The surface this antibody Fv covers is made of helices, loops and a little strand, with charged side chains lying among aromatic and aliphatic ones. It belongs to a bacterial NIPSNAP family protein, of which the sequence shown may be a single domain.

Target: MFLELRQYTTNPGQRDNWVQFMEETIIPFQVSKGMVIVGSFRGERERPDATQDENQYVWIRRFESESERERLYKAVYQSDEWVNNIAPRIPAMLDRDKIVVTRIEPTAASVIH

Starting binder: VH: QVQLVQSGAEVKKPGESVKVSCKASGYKSEHHDIHWVRQAPGQGLEWMGWINFEEGAKQYNEKFKGRVTITADKSTSTAYMELSSLRSEDTAVYYCARQNTALDYWGQGTTVTVSS VL: DIQMTQSPSSLSASVGDRVTITCKASQNVLSQLAWYQQKPGKAPKLLISSASSLESGVPSRFSGSGSGTDFTLTISSLQPEDFATYFCQQLLSYPLTFGQGTKVEIK

Folding the sequences together gives this model.
């Protein structure tokens, strides 16, 4: 069992649109295929005295094994729904040069499993 | 620096196949799509399809349905485009290009000549 | 398929001229429209993404505008290095399609 920590930077002005797309479209679709999403987060709102990081989005997926990840990746990313209706909307909202993906495992104190 | 380096020019006969490679470097290739675009002599640009290295998602232009296969080897950061059952009208320069918002970096092109 | 029609197909202009190239989509493509420059024997080079976003390293004399179906590339003061062929591309709907190109030639 491992978690996939995904850190994104949206294109300028696109974070609210990206969060809406994640919540209304991407996450429900991936869950419908059997993916487990254990967290979905945006960067903390700007405080009045600081430069806002308007572009941060972070989410976490759980996989029981590498073979399960491969099966779920195929079921989602090679589906007609993903390829025809979801994938073409992503480039306008997300800066792919700034994607960071880290595989992590929970420690004993972690409430996220 | 982002680079896309393609395999060398090819001369083919009708009915044969060609496989063009595109090696990506200077960025995390697993997070981007690689597109294939061709240009016949004196003509415009024609999109052939794309692939994502990590997700394995791919899409083809239906015009090439059954003749084009796009693949990727993420361990070598290399995408491939194979076009089968070649015809003289397939003579073109074949480009790979990566997509961020749009096609921001292009390979140098691979000239494929199909003649009897 | 979404057809992308550029106007004009070619034009002749002098250094210093303002050049306007239009691109019309047969269906709404929102703002998912890019402009490329291509010189003979070279790969296309991205100039504009998202209809109006200038790519890093592209001179500020280039600008893009429009949304939906009608898009414009403008070169405010043509330079010798700008003589090239220009293509629009829609990136919303498959197959992704390019305009037929606009060749900008020296007068």
């Amino acid at each position: 069992m491992f978690l996939e920590l995904r850190q994104y930077t949206t294109n300028p002005g696109q974070r609210d649109n990206w969060v809406q797309f994640m919540e209304e479209t991407i996450i429900p679709f991936q869950v419908s295929k059997g993916m487990v999403i254990v967290g979905s987060f945006r960067g903390e709102r700007e405080r009045p005295d600081a430069t806002q990081d308007e572009n941060q989005y972070v989410w976490i997926r759980r996989f029981e094994s590498e073979s399960e990840r491969e099966r779920l990746y195929k079921a989602v990313y090679q589906s007609d729904e993903w390829v025809n209706n979801i994938a073409p909307r992503i480039p306008a909202m997300l800066d792919r040069d700034k994607i960071v993906v880290t595989r992590i495992e929970p420690t004993a104190a972690s409430v996220i499993h | 620096q982002v680079q896309l380096v393609q395999s060398g020019a090819e001369v083919k006969k009708p009915g044969e196949s060609v496989k063009v490679s595109c090696k990506a470097s200077g960025y995390k290739s697993e997070h981007h799509d690689i597109h294939w675009v061709r240009q016949a002599p004196g003509q415009g640009l024609e999109w052939m399809g794309w692939i994502n290295f990590e997700e394995g998602a791919k899409q083809y232009n239906e015009k090439f349905k059954g003749r084009v296969t796009i693949t990727a080897d993420k361990s070598t950061s290399t995408a491939y485009m194979e076009l089968s059952s070649l015809r003289s009208e397939d003579t073109a320069v074949y480009y790979c290009a990566r997509q961020n918002t749009a096609l921001d970096y292009w390979g140098q092109g691979t000239t494929v000549t199909v003649s009897s | 398929d979404i057809q992308m029609t550029q106007s004009p197909s070619s034009l002749s202009a002098s250094v210093g001229d303002r050049v306007t190239i239009t691109c019309k989509a047969s269906q709404n493509v929102l703002s998912q429209l890019a402009w490329y420059q291509q010189k003979p024997g070279k790969a296309p080079k991205l100039l504009i993404s998202s209809a109006s976003s200038l790519e890093s390293g592209v001179p500020s004399r280039f600008s893009g505008s429009g949304s939906g179906t009608d898009f414009t590339l403008t070169i405010s003061s043509l330079q010798p290095e700008d003589f090239a062929t220009y293509f629009c591309q829609q990136l919303l709907s498959y197959p992704l399609t390019f305009g037929q190109g606009t060749k900008v030639e020296i007068k």

All structures here are computer predictions, and every outcome is calculated from their interfaces rather than measured. Binder residues carry H: for the heavy chain or L: for the light, numbered sequentially along each, while target residues have no prefix. Each candidate is made from the incumbent, the best design so far, and compared with it.

## H:Glu54 to Lys

H:Glu54, in CDR-H2, forms a salt bridge with Arg69 but also lies near the like-charged Glu4. Does mutating glutamate 54 to lysine improve, impair or maintain binding?

It is predicted to impair binding severely. The salt bridge disappears and the lysine sits near Arg6, so charge reversal probably turns attraction into repulsion. H:Glu55 and H:Thr101 gain contacts, but H:His31 loses its hydrogen bond to Arg96 and H:Trp50 leaves Ala87.

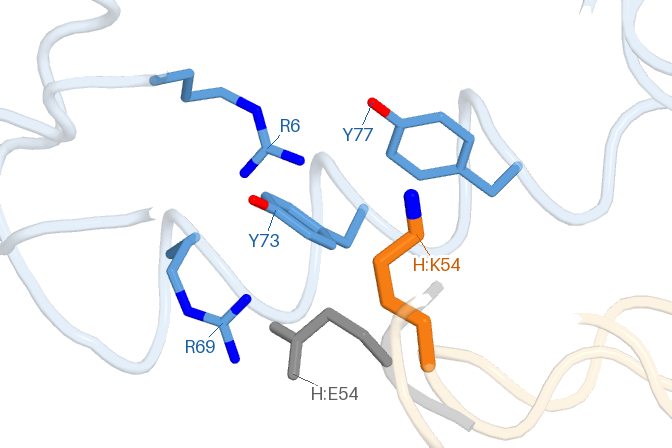
Glutamate 54 to lysine in the heavy chain, with the old side chain gray, the new one orange, and the target's Arg6, Arg69, Tyr73 and Tyr77 blue. Only one of the repeated predictions is pictured each time, with dashes for its possible hydrogen bonds; the text follows the consensus of the predictions, so the two can differ.

## H:Asn100 to Tyr

H:Asn100, in CDR-H3, hydrogen-bonds to Asp95, Asp97 and the backbone of Arg96. With asparagine 100 changed to tyrosine, would the complex be more or less stable?

Far less stable, by prediction. The tyrosine cannot be placed reliably, so its contacts are unknown. A bulky ring plausibly cannot reproduce the bonds that a compact amide makes with this loop.

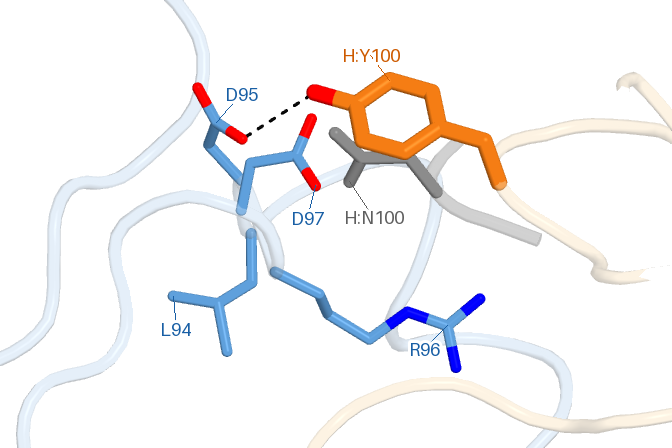
Heavy-chain asparagine 100 to tyrosine, beside Leu94, Asp95, Arg96 and Asp97.

## H:Glu55 to Pro

H:Glu55 rests against Tyr77. Is there any binding benefit from changing glutamate 55 to proline?

None: it is a predicted liability. Proline keeps the Tyr77 contact and adds a backbone hydrogen bond to Gln78, while the backbones of H:Gln99 and H:Asn100 gain bonds to Arg96. However, H:His31 loses its bond to Arg96 and H:Trp50 its contact with Ala87. The rigid ring may shift how the binder sits.

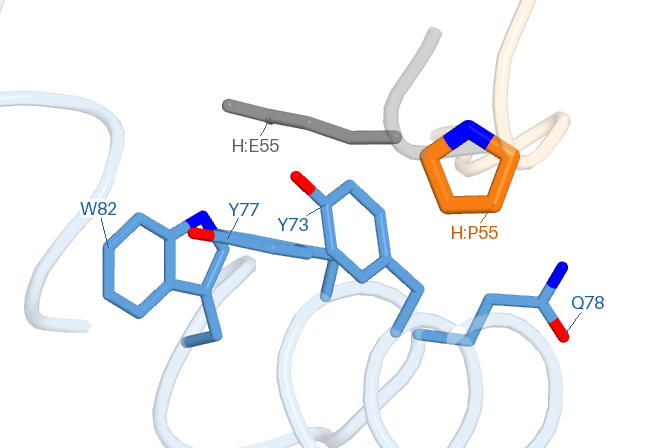
Heavy-chain glutamate 55 to proline, with Tyr73, Tyr77, Gln78 and Trp82.

## H:Thr101 to Val

H:Thr101, in CDR-H3, hydrogen-bonds to the backbone of Pro91. Does threonine 101 to valine help or harm binding?

It harms predicted binding. Valine only grazes Asn11 and Pro91. It has nearly threonine's shape but no hydroxyl, which points to the missing hydrogen bond as the cause.

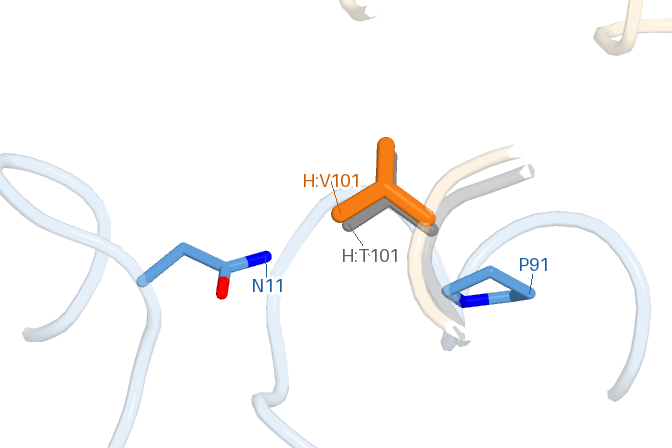
Heavy-chain threonine 101 to valine, near Asn11 and Pro91.

## H:His31 to Pro

H:His31, in CDR-H1, lies against Ile99 and bonds through its backbone to Arg96. Is binding likely to improve, suffer or hold with histidine 31 changed to proline?

It is expected to suffer greatly. Proline makes no lasting target contact, and new hydrogen bonds from H:His32 and H:Gln99 to the Arg96 loop do not compensate. Lost packing on Ile99 and a constrained backbone are plausible causes.

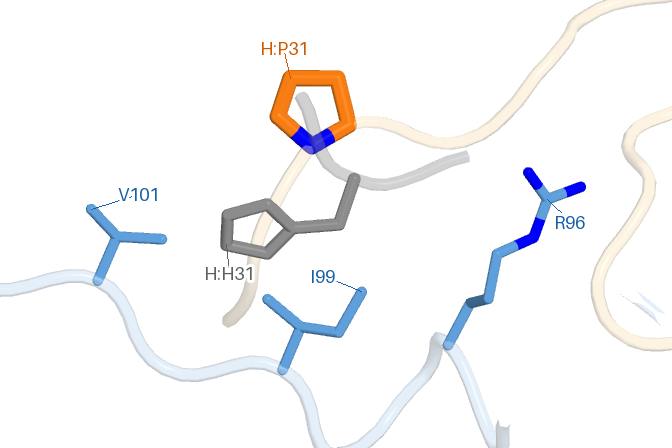
Heavy-chain histidine 31 to proline, with Arg96, Ile99 and Val101.

## H:Asn100 to Lys

H:Asn100 bonds to both Asp95 and Asp97, and to the Arg96 backbone between them. Would asparagine 100 to lysine make the complex more or less stable?

Less stable, in the model. Lysine forms salt bridges with both aspartates and lies against Asp97, but the bond to the Arg96 backbone goes, as does the bond from H:His31 to Arg96. Together with the tyrosine result, this suggests that a short polar fit matters more here than complementary charge.

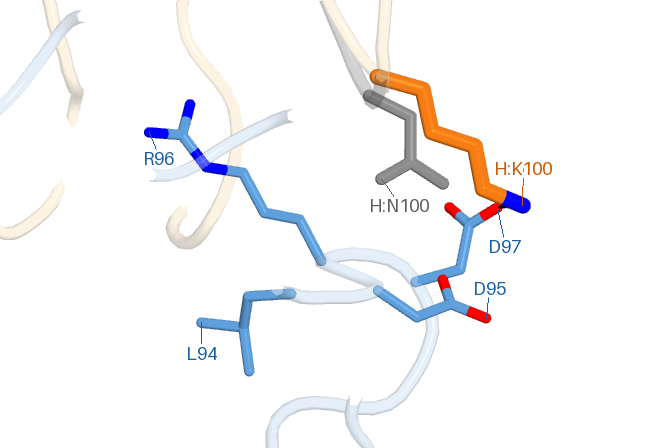
Heavy-chain asparagine 100 to lysine, beside Leu94, Asp95, Arg96 and Asp97.

## L:Leu91 to Ser

L:Leu91, in CDR-L3, just brushes Pro88. Does binding gain anything from leucine 91 to serine?

No benefit and no harm are predicted, so the incumbent stays. Serine brushes Pro88 just as lightly, and so slight a contact probably gives size little chance to matter.

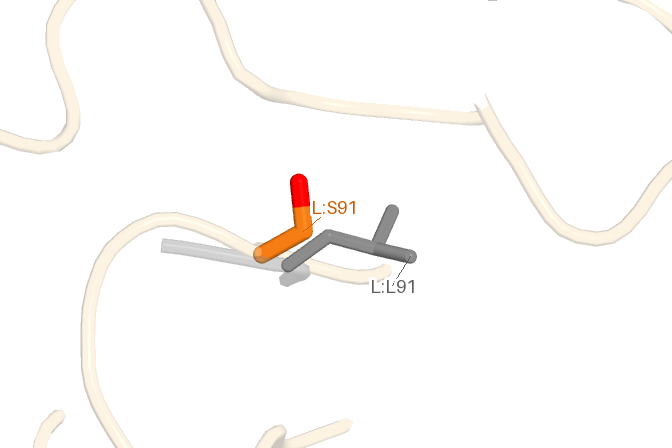
Light-chain leucine 91 to serine, with no target residue near enough to draw.

## H:His31 to Leu

H:His31 contributes its Ile99 packing and its backbone bond to Arg96. Is histidine 31 to leucine a help or a harm?

Neither, really, as computed, and histidine remains. Leucine loses the hydrogen bond but still sits against Ile99. Since proline loses both, the packing or an unconstrained backbone seems more important than that bond.

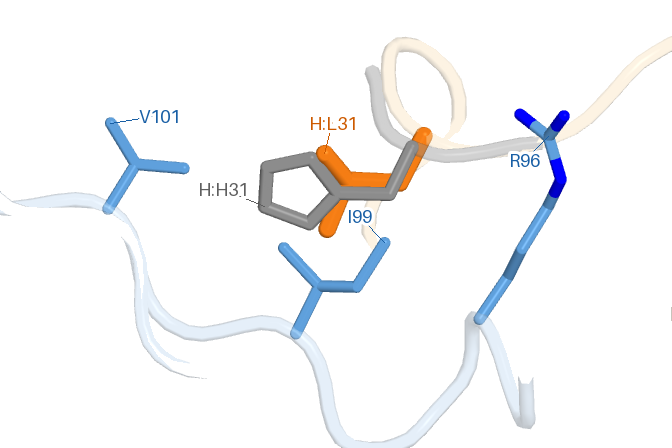
Heavy-chain histidine 31 to leucine, with Arg96, Ile99 and Val101.

## L:Leu92 to Tyr

L:Leu92, in CDR-L3, makes only glancing contact with Pro88. Should leucine 92 to tyrosine strengthen, weaken or maintain binding?

It is predicted to strengthen binding, and this candidate becomes the incumbent. Tyrosine also merely skims Pro88, so the contacts do not explain the gain.

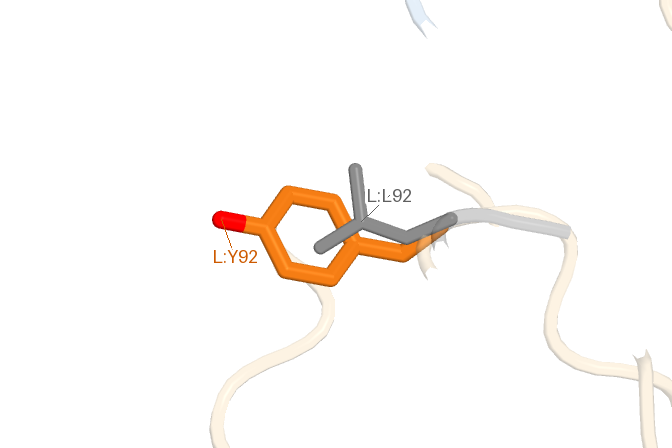
Light-chain leucine 92 to tyrosine, with no target residue close enough to show.

## L:Ser93 to Thr

L:Ser93, next to the new tyrosine, has no consistent target contact. Would the complex be more or less stable with serine 93 changed to threonine?

About equally stable in the prediction, and serine stays. Threonine makes no consistent contact either, so its extra methyl group apparently finds nothing to engage.

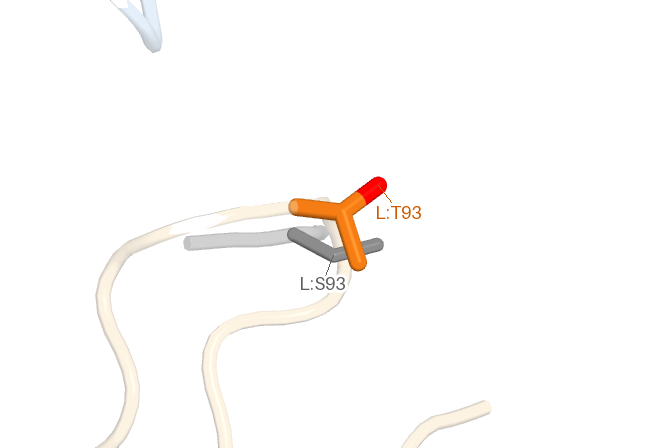
Light-chain serine 93 to threonine, with no target residue in drawing range.

## H:Glu54 to Arg

In the incumbent, H:Glu54 pairs with Arg69 and leans on Tyr73. Is there a binding benefit in glutamate 54 to arginine?

None: the model makes it a serious liability. Arginine keeps the Tyr73 contact but loses the salt bridge and approaches Arg6. H:Glu55 picks up Tyr73 and Gln78, while H:His31 loses its bond to Arg96. As with lysine, a positive charge appears ill suited to a site flanked by arginines.

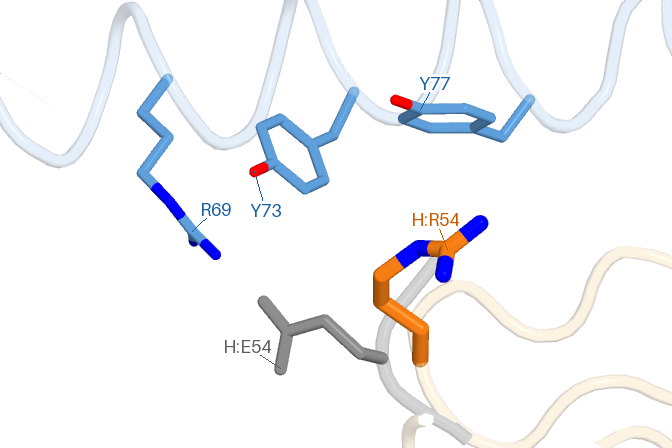
Heavy-chain glutamate 54 to arginine, with Arg69, Tyr73 and Tyr77.

## L:Gln32 to Glu

L:Gln32, in CDR-L1, sits against Ala92. Does glutamine 32 to glutamate help binding or hurt it?

It helps, by prediction, and joins L:Tyr92 in a new incumbent. Glutamate keeps the Ala92 contact and forms a salt bridge with Arg89, while L:Tyr92 now lies against that arginine and bonds to it through its own backbone. Adding negative charge with little change in shape probably secures Arg89 for both residues.

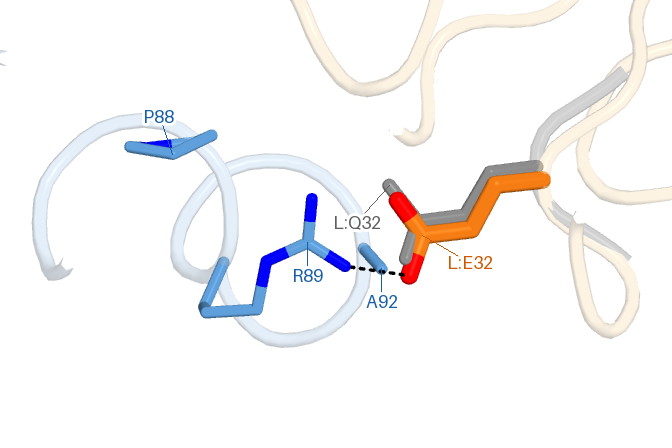
Light-chain glutamine 32 to glutamate, with Pro88, Arg89 and Ala92.

## H:Phe53 to Ala

H:Phe53, in CDR-H2, has no persistent contact with the target. Will phenylalanine 53 to alanine raise, lower or maintain affinity?

Predicted affinity is roughly maintained, and the incumbent stands. Alanine stays clear of the target too. H:Gln59 loses its Val83 contact, and H:Glu54 switches its salt bridge from Arg69 to Arg6, suggesting that either arginine can serve as its partner.

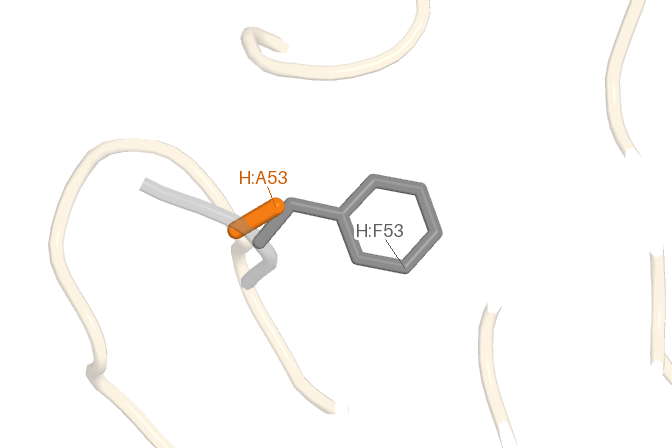
Heavy-chain phenylalanine 53 to alanine, with no target residue near enough to draw.

## L:Glu32 to Ser

L:Glu32 pairs with Arg89 and touches Ala92. Would glutamate 32 to serine leave the complex more or less stable?

Less stable, according to the model. Serine holds neither contact, and L:Tyr92 loses its grip on Arg89. A new salt bridge from H:Asp33 to Arg96 does not make up the difference. The position seems to need both reach and negative charge.

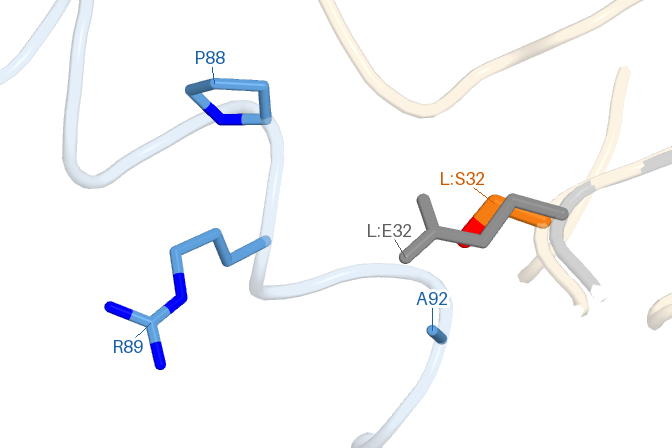
Light-chain glutamate 32 to serine, with Pro88, Arg89 and Ala92.

## H:Leu103 to Phe

H:Leu103 belongs to CDR-H3 but makes no regular target contact. Any binding benefit from leucine 103 to phenylalanine?

The prediction shows neither benefit nor harm, so leucine is kept. The larger ring also fails to engage the target, which likely explains the indifference.

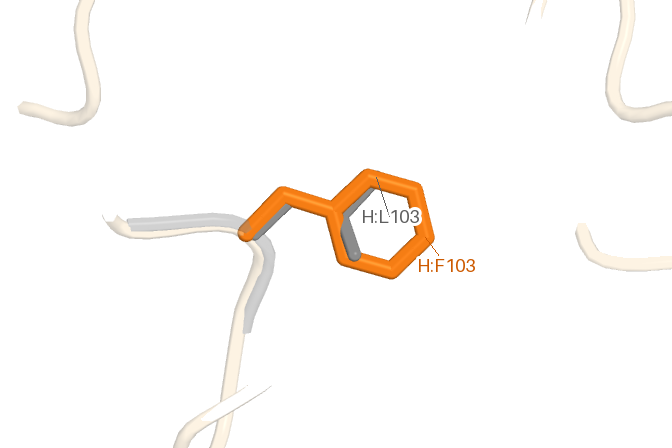
Heavy-chain leucine 103 to phenylalanine, with no target residue close enough to show.

## L:Ser93 to Thr, alongside L:Glu32

With L:Glu32 in place, L:Ser93 lightly touches Arg89. Does serine 93 to threonine help or harm in this setting?

Neither, in predicted terms, and serine again stays. Threonine touches Arg89 just as faintly, probably too little for a methyl group to count.

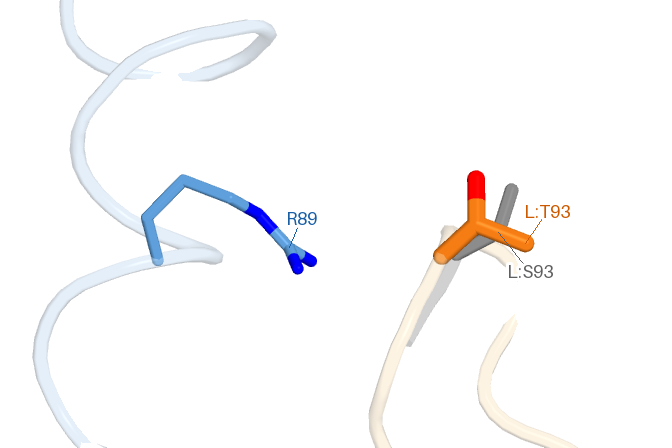
Light-chain serine 93 to threonine, near Arg89.

## L:Ser53 to Thr

L:Ser53, in CDR-L2, makes no sustained target contact. Does serine 53 to threonine improve, impair or preserve binding?

It is expected to preserve binding and is not carried forward. Threonine likewise stays off the target, and added packing between H:Asn100 and Arg96 brings no evident gain.

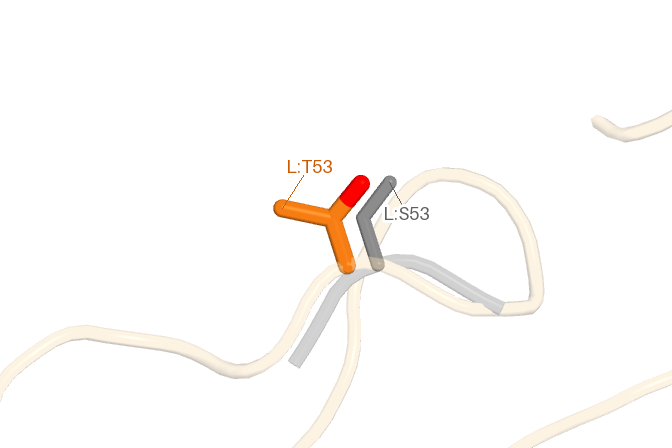
Light-chain serine 53 to threonine, with no target residue in drawing range.

## L:Leu30 to Asn

L:Leu30, in CDR-L1, has no stable hold on the target. With leucine 30 changed to asparagine, is the complex more or less stable?

Its computed stability is about the same, leaving the incumbent in place. Asparagine finds no partner either, so polarity here seems to matter little to the interface.

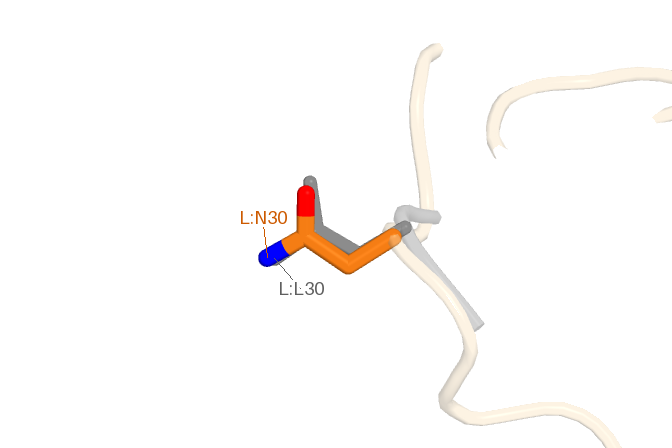
Light-chain leucine 30 to asparagine, with no target residue near enough to draw.

## What the target asks of a binder

The best design carries two light-chain mutations, leucine 92 to tyrosine and glutamine 32 to glutamate. It is predicted to bind better than the starting design, and its interface is modelled with confidence.

Final binder: VH: QVQLVQSGAEVKKPGESVKVSCKASGYKSEHHDIHWVRQAPGQGLEWMGWINFEEGAKQYNEKFKGRVTITADKSTSTAYMELSSLRSEDTAVYYCARQNTALDYWGQGTTVTVSS VL: DIQMTQSPSSLSASVGDRVTITCKASQNVLSELAWYQQKPGKAPKLLISSASSLESGVPSRFSGSGSGTDFTLTISSLQPEDFATYFCQQLYSYPLTFGQGTKVEIK

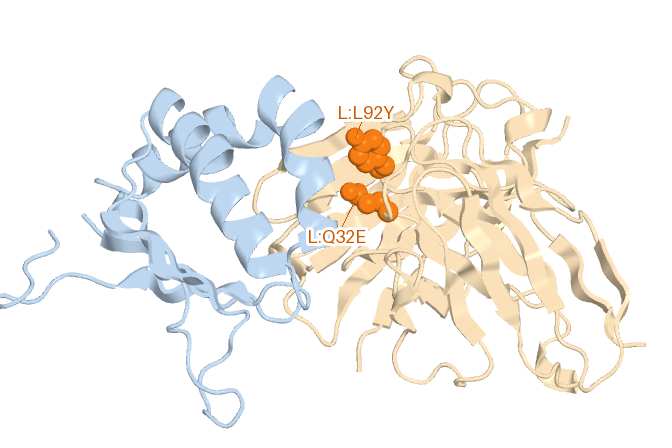
The whole final complex, with the target pale blue, the binder pale orange and the side chains that differ from the start as orange spheres.

The predictions favor acidic side chains facing the target's arginines: H:Glu54 for Arg69 or Arg6, and L:Glu32 for Arg89, with L:Tyr92 alongside. In CDR-H3 they favor small hydrogen-bonding residues, H:Asn100 for the loop from Asp95 to Asp97 and H:Thr101 for the Pro91 backbone and Asn11. At H:31, either histidine or leucine can cover Ile99.

Other contacts come from positions never mutated, so their preferences are unknown. H:His32 and H:Arg98 engage Asp97, H:Trp50 meets Ala87, H:Ala57 meets Tyr77, H:Gln59 reaches Val83 and Asn84, H:Gln99 covers Pro91, and L:Tyr94 covers Pro88. H:Asp104 remains near the like-charged Asp97.

The predictions argue against positive charge at H:54, proline at H:31 or H:55, long or bulky residues at H:100, removing the hydroxyl at H:101, and a short neutral residue at L:32. Mutations with little or no target contact mostly leave predicted binding unchanged, L:Tyr92 being the exception.